# Mutating a nanobody against a YceI-like protein

The starting design is a 118-residue nanobody (VHH) modelled against a lipid/polyisoprenoid-binding YceI-like domain-containing protein from Flavobacteriaceae. All structures and binding outcomes here are predictions, with no experimental measurements behind them.

Target sequence: MKNKLLIALVFLMVITTMTQAQHKLIFQTTSELKIDGTSTVSDWTVNASDIKGDLVLLKGFKPKEAGSLYATLTLSFPVEKMESGRGPIMNNKIKSALKSDEHPNVIYNSSENKIIAINDSSFILTSIGIVEVAGVKKPMEVNLNCTYDKKRQTLVMEGEQNLTMSMFQIEKPTAFFGKLQTMDALKVSFKIHANKK

Starting nanobody: QVQLQESGGGLVQAGGSLRLSCAGSGRTDIIDVNAWFRQAPGKEREFVSSIWVRSGSTVYRDSVKGRFTIARDNAANAVYLQMNSLKPEDTAVYYCAAVVGPFLYEYWGQGTQVTVSS

Computed backbone of the complex, before any changes:
Amino acid sequence: MKNKLLIALVFLMVITTMTQAQHKLIFQTTSELKIDGTSTVSDWTVNASDIKGDLVLLKGFKPKEAGSLYATLTLSFPVEKMESGRGPIMNNKIKSALKSDEHPNVIYNSSENKIIAINDSSFILTSIGIVEVAGVKKPMEVNLNCTYDKKRQTLVMEGEQNLTMSMFQIEKPTAFFGKLQTMDALKVSFKIHANKK
Amino acid sequence: QVQLQESGGGLVQAGGSLRLSCAGSGRTDIIDVNAWFRQAPGKEREFVSSIWVRSGSTVYRDSVKGRFTIARDNAANAVYLQMNSLKPEDTAVYYCAAVVGPFLYEYWGQGTQVTVSS
Repeated sequence: MKNKLLIALVFLMVITTMTQAQHKLIFQTTSELKIDGTSTVSDWTVNASDIKGDLVLLKGFKPKEAGSLYATLTLSFPVEKMESGRGPIMNNKIKSALKSDEHPNVIYNSSENKIIAINDSSFILTSIGIVEVAGVKKPMEVNLNCTYDKKRQTLVMEGEQNLTMSMFQIEKPTAFFGKLQTMDALKVSFKIHANKK
Repeated sequence: QVQLQESGGGLVQAGGSLRLSCAGSGRTDIIDVNAWFRQAPGKEREFVSSIWVRSGSTVYRDSVKGRFTIARDNAANAVYLQMNSLKPEDTAVYYCAAVVGPFLYEYWGQGTQVTVSS
């Protein structure tokens, strides 16, 4: 009985110590993500909103050198709030294409993060992880241009990523018996604002 | 939502002319492309002509090029098909159509009959 209690207390202290050593930057509502694509009729943009996530770092860490970073990066946004600028019927077509009833969120989780360049308060972060769209999980490497304000403890992360609809098994919309097509290529652009908790 | 209604169909002798109209209602401000299709009995629906709303660019089926003209009146939310030098092979039900991007939502009218007698 005493040995099990001591082991439980030691385990509890280790868990508590690990959580207190972490620095968490929470994504703010000012964060933006858009998806640009093309079609035979026009270029288009879909905006995501209600973007949630965080970057969890060792407490007191400041980017000083290139190298591996002990951190986790998570991002998600609801498919339900994606906006085409073309009204609810078009937005519902997006939800249907992304199978939102079964897969309500687009999700990214990192497995590895590295600082590959540093210039004063700015740095480039390479994030390696898994993106899930419409139930399809894909490995993804993303370069993030980051600026950290130490005084305000605020982080801005910007990036772009080229994707395809077919990568996530999303069928391209067509019209007029195939005369009009949406193109497979997509460009995701984002600007994430994150503040200390 | 977009709603389309054709008019102007009828019976005409070969060599004659006819003007089809398509009145649009609802969210017509978001239309990217208007088009005319036709369907003869026992045949597949086929493309006739299209017009890109913003650029004004037009496309025609080869067999109607030079005889048919598509036009759009943006103020009236209307699309027209002027059909000249009509032939018996032009006999079909003519459909007005519209496409809204980015994911190419289609809207169709009910059709208007065009009959060209020899």

Residues are numbered sequentially along each chain, not by an antibody scheme.

The nanobody makes most of its contacts through CDR3. Its P102 and F103 lie against target W44 and M90, and F103 also reaches the helical residues K93 and I94. Binder L104 sits between target loops, against V41, T174, L180 and Q181. Target F176 is surrounded by binder A35, F37, A97, V99, E106 and W108. In CDR1, D32 forms a salt bridge with target R86, while W52 in CDR2 rests on target V41 and L180.

## CDR1 and CDR2 beside target V41 and R86

Under I30S and W52Y, the interface with the target is predicted to become stronger. In CDR1, the small, polar serine gives up the isoleucine's contact with target R86. In CDR2, tyrosine keeps the tryptophan's contact with target V41 but loses L180. Elsewhere, binder F103 gains target T182, while binder V99 and V100 lose target A175 and M90, respectively. These contacts do not readily explain the gain, and neither mutation can be credited alone. Both are carried forward.

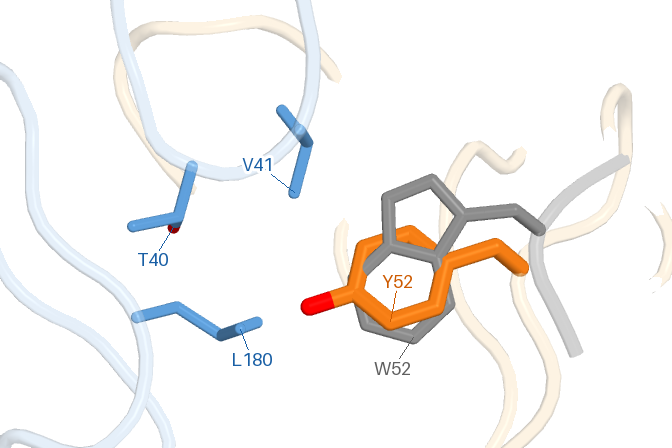
W52Y is shown with the old side chain in gray, the new one in orange and target T40, V41 and L180 in blue. Dashes in these pictures mark polar contacts in a single prediction; the text follows the consensus of the predictions, so the two can differ.

## CDR3 between the target's helix and loops

With Y52R and F103D, the modelled binder holds the target far less firmly than the best design so far. No reliable pose emerges, so only the old contacts can guide an explanation. Binder Y52 touches target V41, and F103 lies among target W44, V46, M90, K93, I94, P173 and T182. Both mutations put a charge against largely nonpolar surface, which is probably costly. Neither is kept.

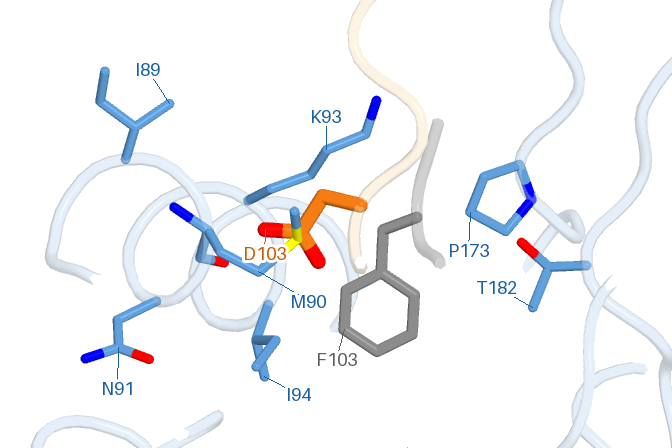
F103D is laid onto the earlier design's pose, near target M90, K93, I94 and P173.

Relative to the best design so far, D29Y with L104I is predicted to strongly disfavor complex formation, and the pair is dropped. D29 in CDR1 has no lasting target contact, whereas L104 fits among target V41, T174, A175, L180 and Q181. Isoleucine branches closer to the backbone than leucine and may fit that space poorly. However, the variant cannot be placed with confidence, and the new tyrosine could also be responsible.

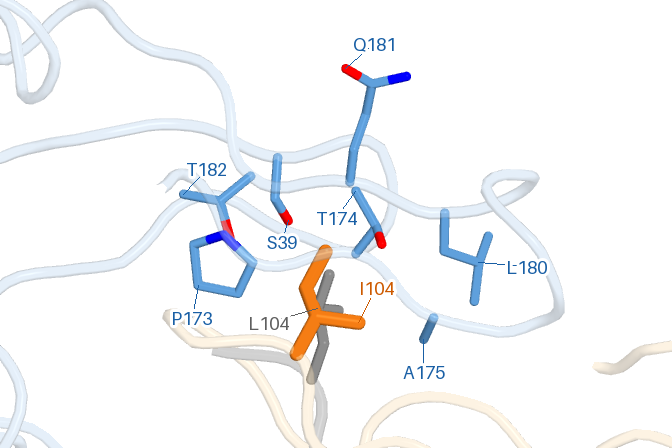
L104I is shown among target T174, A175, L180 and Q181.

The computed effect of A98L and F103I on binding is about neutral. Binder position 98 only grazes target F176 with either side chain. I103 retains target M90, K93, I94 and P173, but loses W44, V46, T182 and the backbone hydrogen bond to K93. Other contacts may compensate: binder V99 reaches target A175, binder Y105 reaches target M90, and binder G101 makes a backbone hydrogen bond to target R86. An aromatic ring at 103 thus seems dispensable, at least alongside A98L. The best design so far stays unchanged.

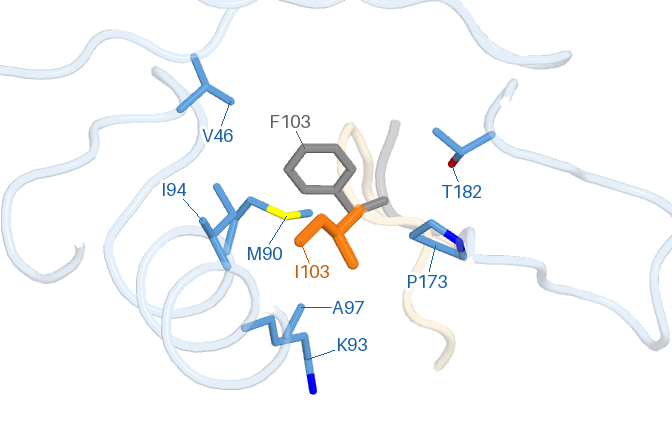
F103I is shown with target V46, M90, K93, I94, P173 and T182.

## Around target F176 and L180

With V99A, the predicted complex seems much more loosely bound. This CDR3 valine lies against target F176 and L180, and the alanine variant has no dependable pose. Removing two methyl groups probably leaves a gap between these hydrophobic side chains. Since the mutation is made alone, the loss can be assigned to this position, and valine stays.

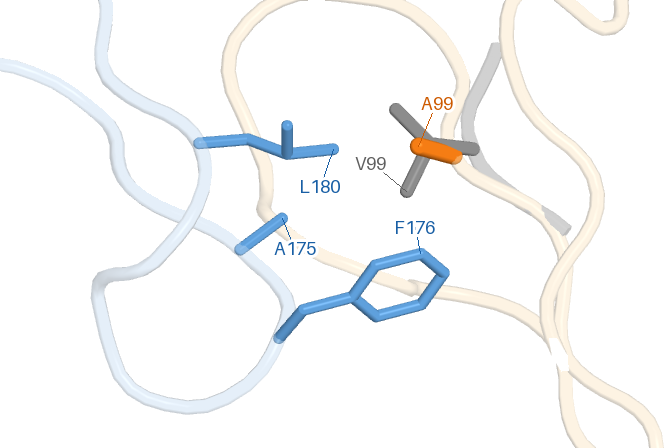
V99A is overlaid on the earlier design's pose beside target A175, F176 and L180.

The variant carrying Y52V and L104Y is expected to be a far weaker binder than the best design so far. Valine shortens the CDR2 side chain that reaches target V41, while tyrosine adds a ring and a hydroxyl where binder L104 nestles between the target's loops. Crowding at 104 is plausible, but the variant's placement is uncertain and the two effects cannot be separated. Both mutations are discarded.

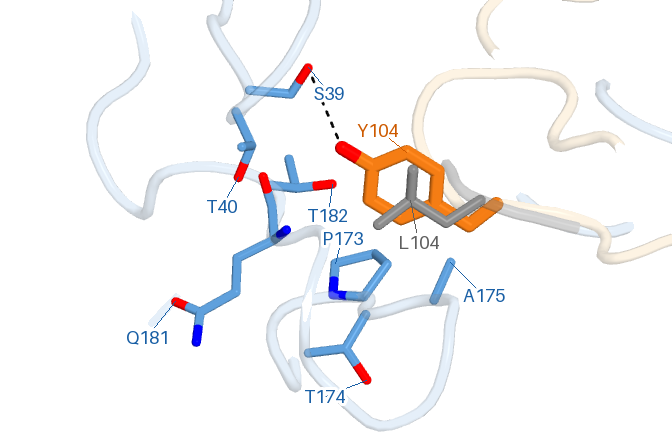
L104Y is shown near target S39, T40, T174, A175 and Q181.

Under A97I, the modelled interface becomes far weaker. Binder A97, at the base of CDR3, lies directly against target F176. Isoleucine offers more hydrophobic surface, yet no convincing complex results. The likely reason is that the small alanine leaves room for the target's ring, and a branched side chain takes that room away. Alanine is retained.

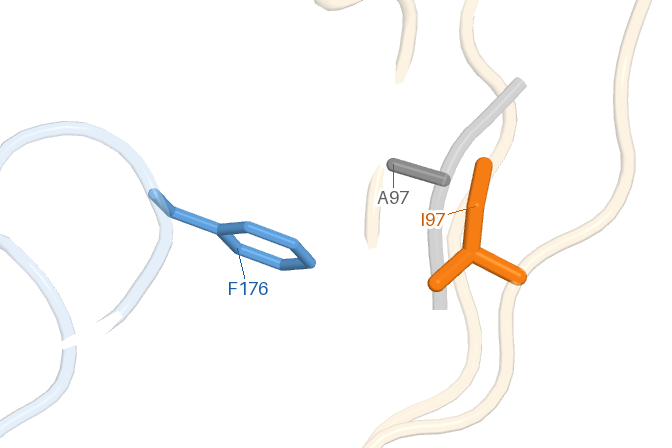
A97I is shown next to target F176.

## CDR1 and the CDR3 tip around target R86

With D32G, the binder is predicted to hold the target much less firmly, so the mutation is set aside. The aspartate touches target V41 and pairs with the positive charge of target R86. Glycine can supply neither side-chain interaction, and it may also make CDR1 more flexible. Without a trustworthy pose, it is unclear which of these matters most.

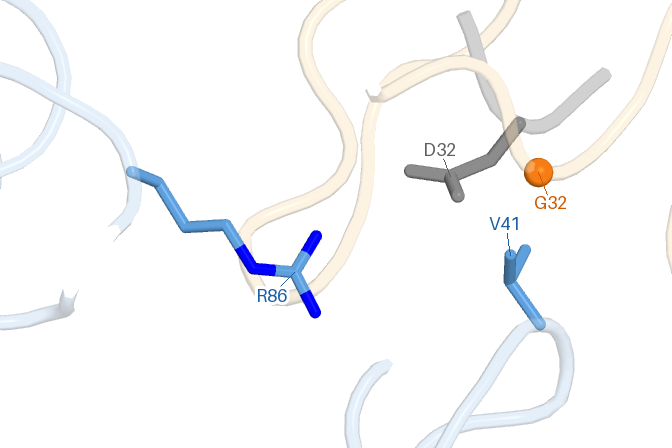
D32G is shown with target V41 and R86.

Compared with the best design so far, P102S with F103L seems to strongly disfavor the computed complex. Binder P102 rests on target W44 and R86 and makes a backbone hydrogen bond to target T182. Its ring probably steadies the turn that presents F103 to the helix. Because isoleucine is tolerated at 103 in an earlier variant, suspicion falls on the serine, but leucine has a different shape and no clear pose settles the question. Neither mutation is kept.

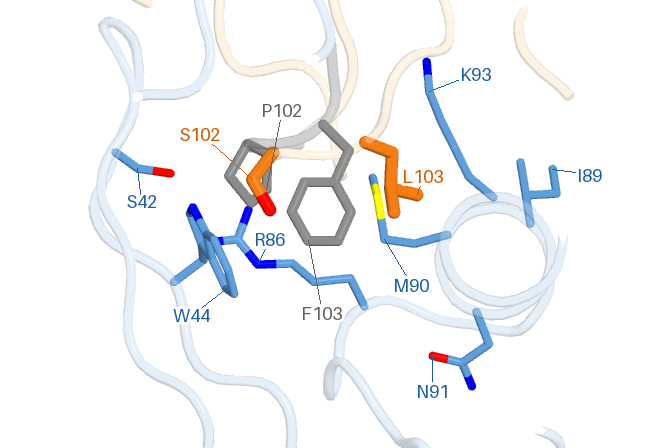
P102S and F103L are laid onto the earlier design's pose near target W44, R86, M90 and K93.

The predicted effect of F103D alone on binding is strongly negative. The variant cannot be positioned reliably. Aspartate would have to shed water to sit among target W44, M90, I94 and P173, and nearby target K93 apparently does not repay that cost. This mutation would be enough to account for the earlier loss when it is paired with Y52R. Phenylalanine stays.

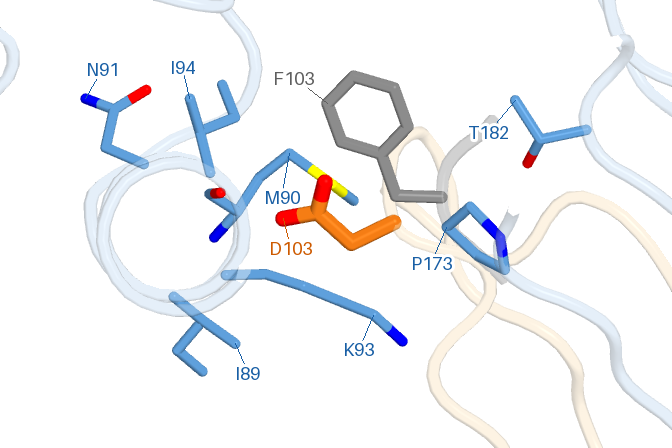
F103D is superimposed on the earlier design's pose, with target M90, K93, I94, P173 and T182.

## Target K93 and the CDR2 edge

With Y52L and Y105D, the modelled complex seems more tightly bound. In CDR3, Y105 leans on target I89, whereas D105 contacts target K93 and forms a salt bridge with it. Unlike position 103, this position seems to let an acid reach the lysine without entering the hydrophobic patch. Meanwhile, binder L52 loses steady contact with target V41, and binder D32 loses its salt bridge to target R86, which suggests that this bridge is not essential. The variant becomes the best design so far.

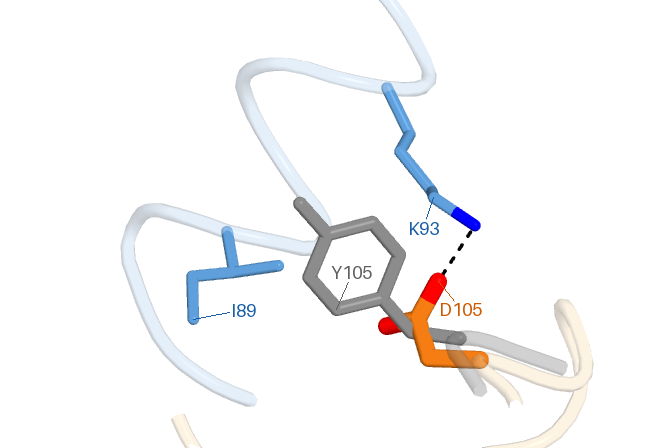
Y105D is shown beside target I89 and K93.

The L52Y variant of this binder is predicted to be a stronger binder than the best design so far, and it is carried forward. Leucine makes no persistent contact, and the restored tyrosine only brushes target T40, V41 and L180, so the contacts explain little of the gain. The comparison does untangle the previous pair. This design differs from the I30S and W52Y variant only by Y105D, so the aspartate earns the credit for the predicted improvement between them.

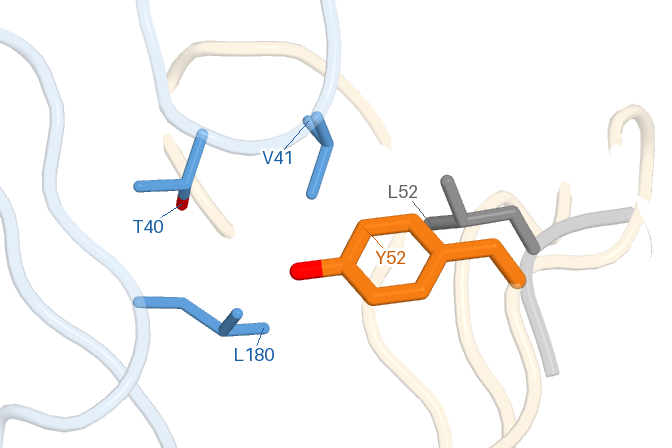
L52Y is shown with target T40, V41 and L180.

## Packing at target V41, F176 and M90

Under D32Y and A97M, the interface is expected to become far weaker. In the best design so far, binder D32 still touches target V41, and binder A97 touches target F176. Both replacements are much larger, and the variant finds no well-defined pose. Methionine may crowd F176, as proposed for isoleucine, though the tyrosine could be disruptive too. The pair is dropped.

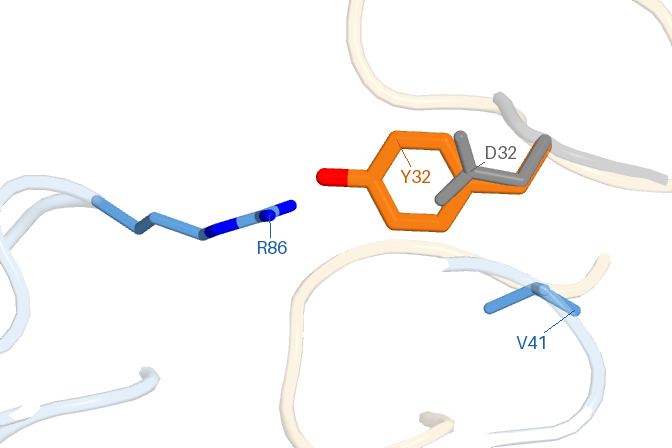
D32Y is laid onto the earlier design's pose beside target V41 and R86.

With D32A and F103H, the modelled binder holds the target much less firmly. Alanine trims the side chain next to target V41, and histidine brings polar nitrogens to the patch around target W44, M90 and I94. The result fits the idea that position 103 needs hydrophobicity more than a ring, but the pose is unresolved and D32A may contribute. Neither is adopted.

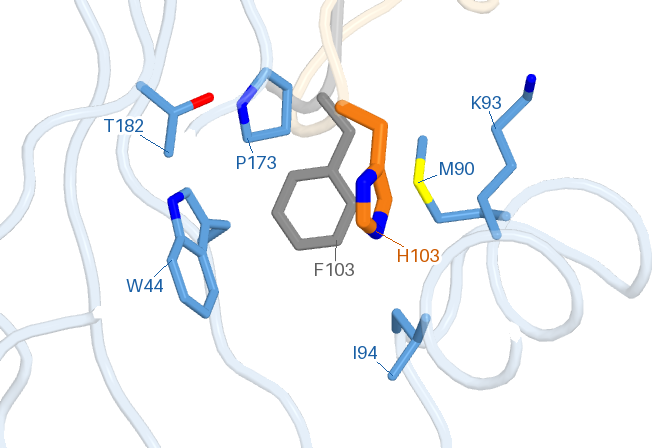
F103H is shown among target W44, M90, K93, I94, P173 and T182.

Relative to the best design so far, F103H with L104I is predicted to strongly disfavor complex formation. These neighbors normally join the target's helix to its loop residues T174, A175, L180 and Q181, and changing both leaves no credible placement. Each mutation has now appeared in two poorly performing pairs, which casts doubt on both without isolating either. They are not kept.

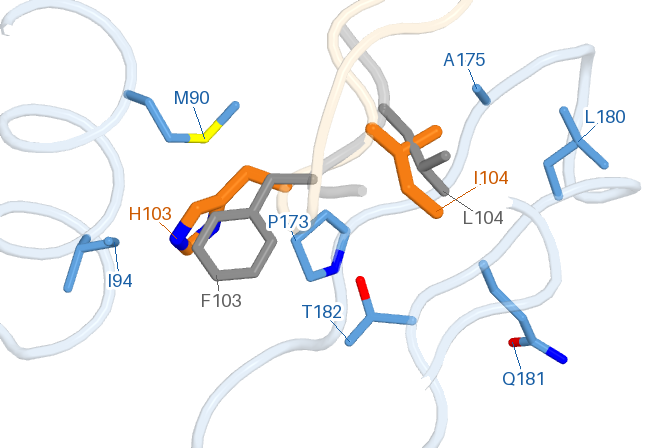
F103H and L104I are shown with target M90, I94, P173, A175, L180 and Q181.

## The whole interface

The best design overall carries I30S, W52Y and Y105D. It is predicted to bind far better than the starting nanobody, with a confidently modelled interface.

Final nanobody: QVQLQESGGGLVQAGGSLRLSCAGSGRTDSIDVNAWFRQAPGKEREFVSSIYVRSGSTVYRDSVKGRFTIARDNAANAVYLQMNSLKPEDTAVYYCAAVVGPFLDEYWGQGTQVTVSS

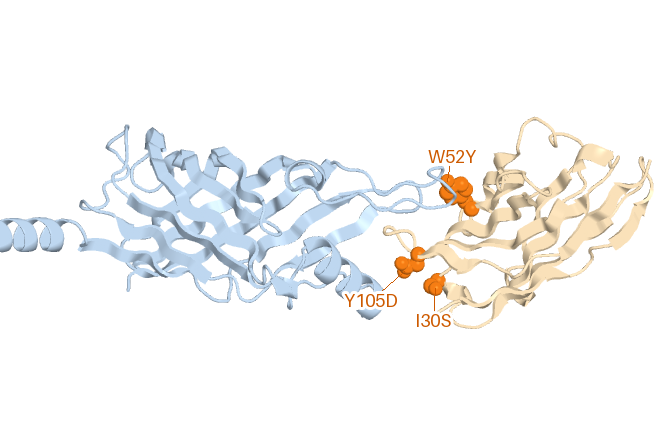
The final complex is shown with the target in pale blue, the binder in pale orange and the I30S, W52Y and Y105D side chains as orange spheres.

The predictions favor a binder whose CDR3 presents closely fitting hydrophobic side chains. Position 103 suits phenylalanine against target W44, M90 and I94, with isoleucine tolerated alongside A98L. Target F176 is best met by a small alanine at 97 and a valine at 99, backed by framework F37 and W108. Proline at 102 and leucine at 104 appear worth keeping, although they are changed only in pairs.

Around this core, the predictions favor aspartate at binder position 105 to pair with target K93, aspartate at 32 beside target V41, and tyrosine over leucine at 52. They disfavor an acid, and probably other polar side chains, at 103, along with extra bulk at 97, a shorter side chain at 99 and glycine at 32.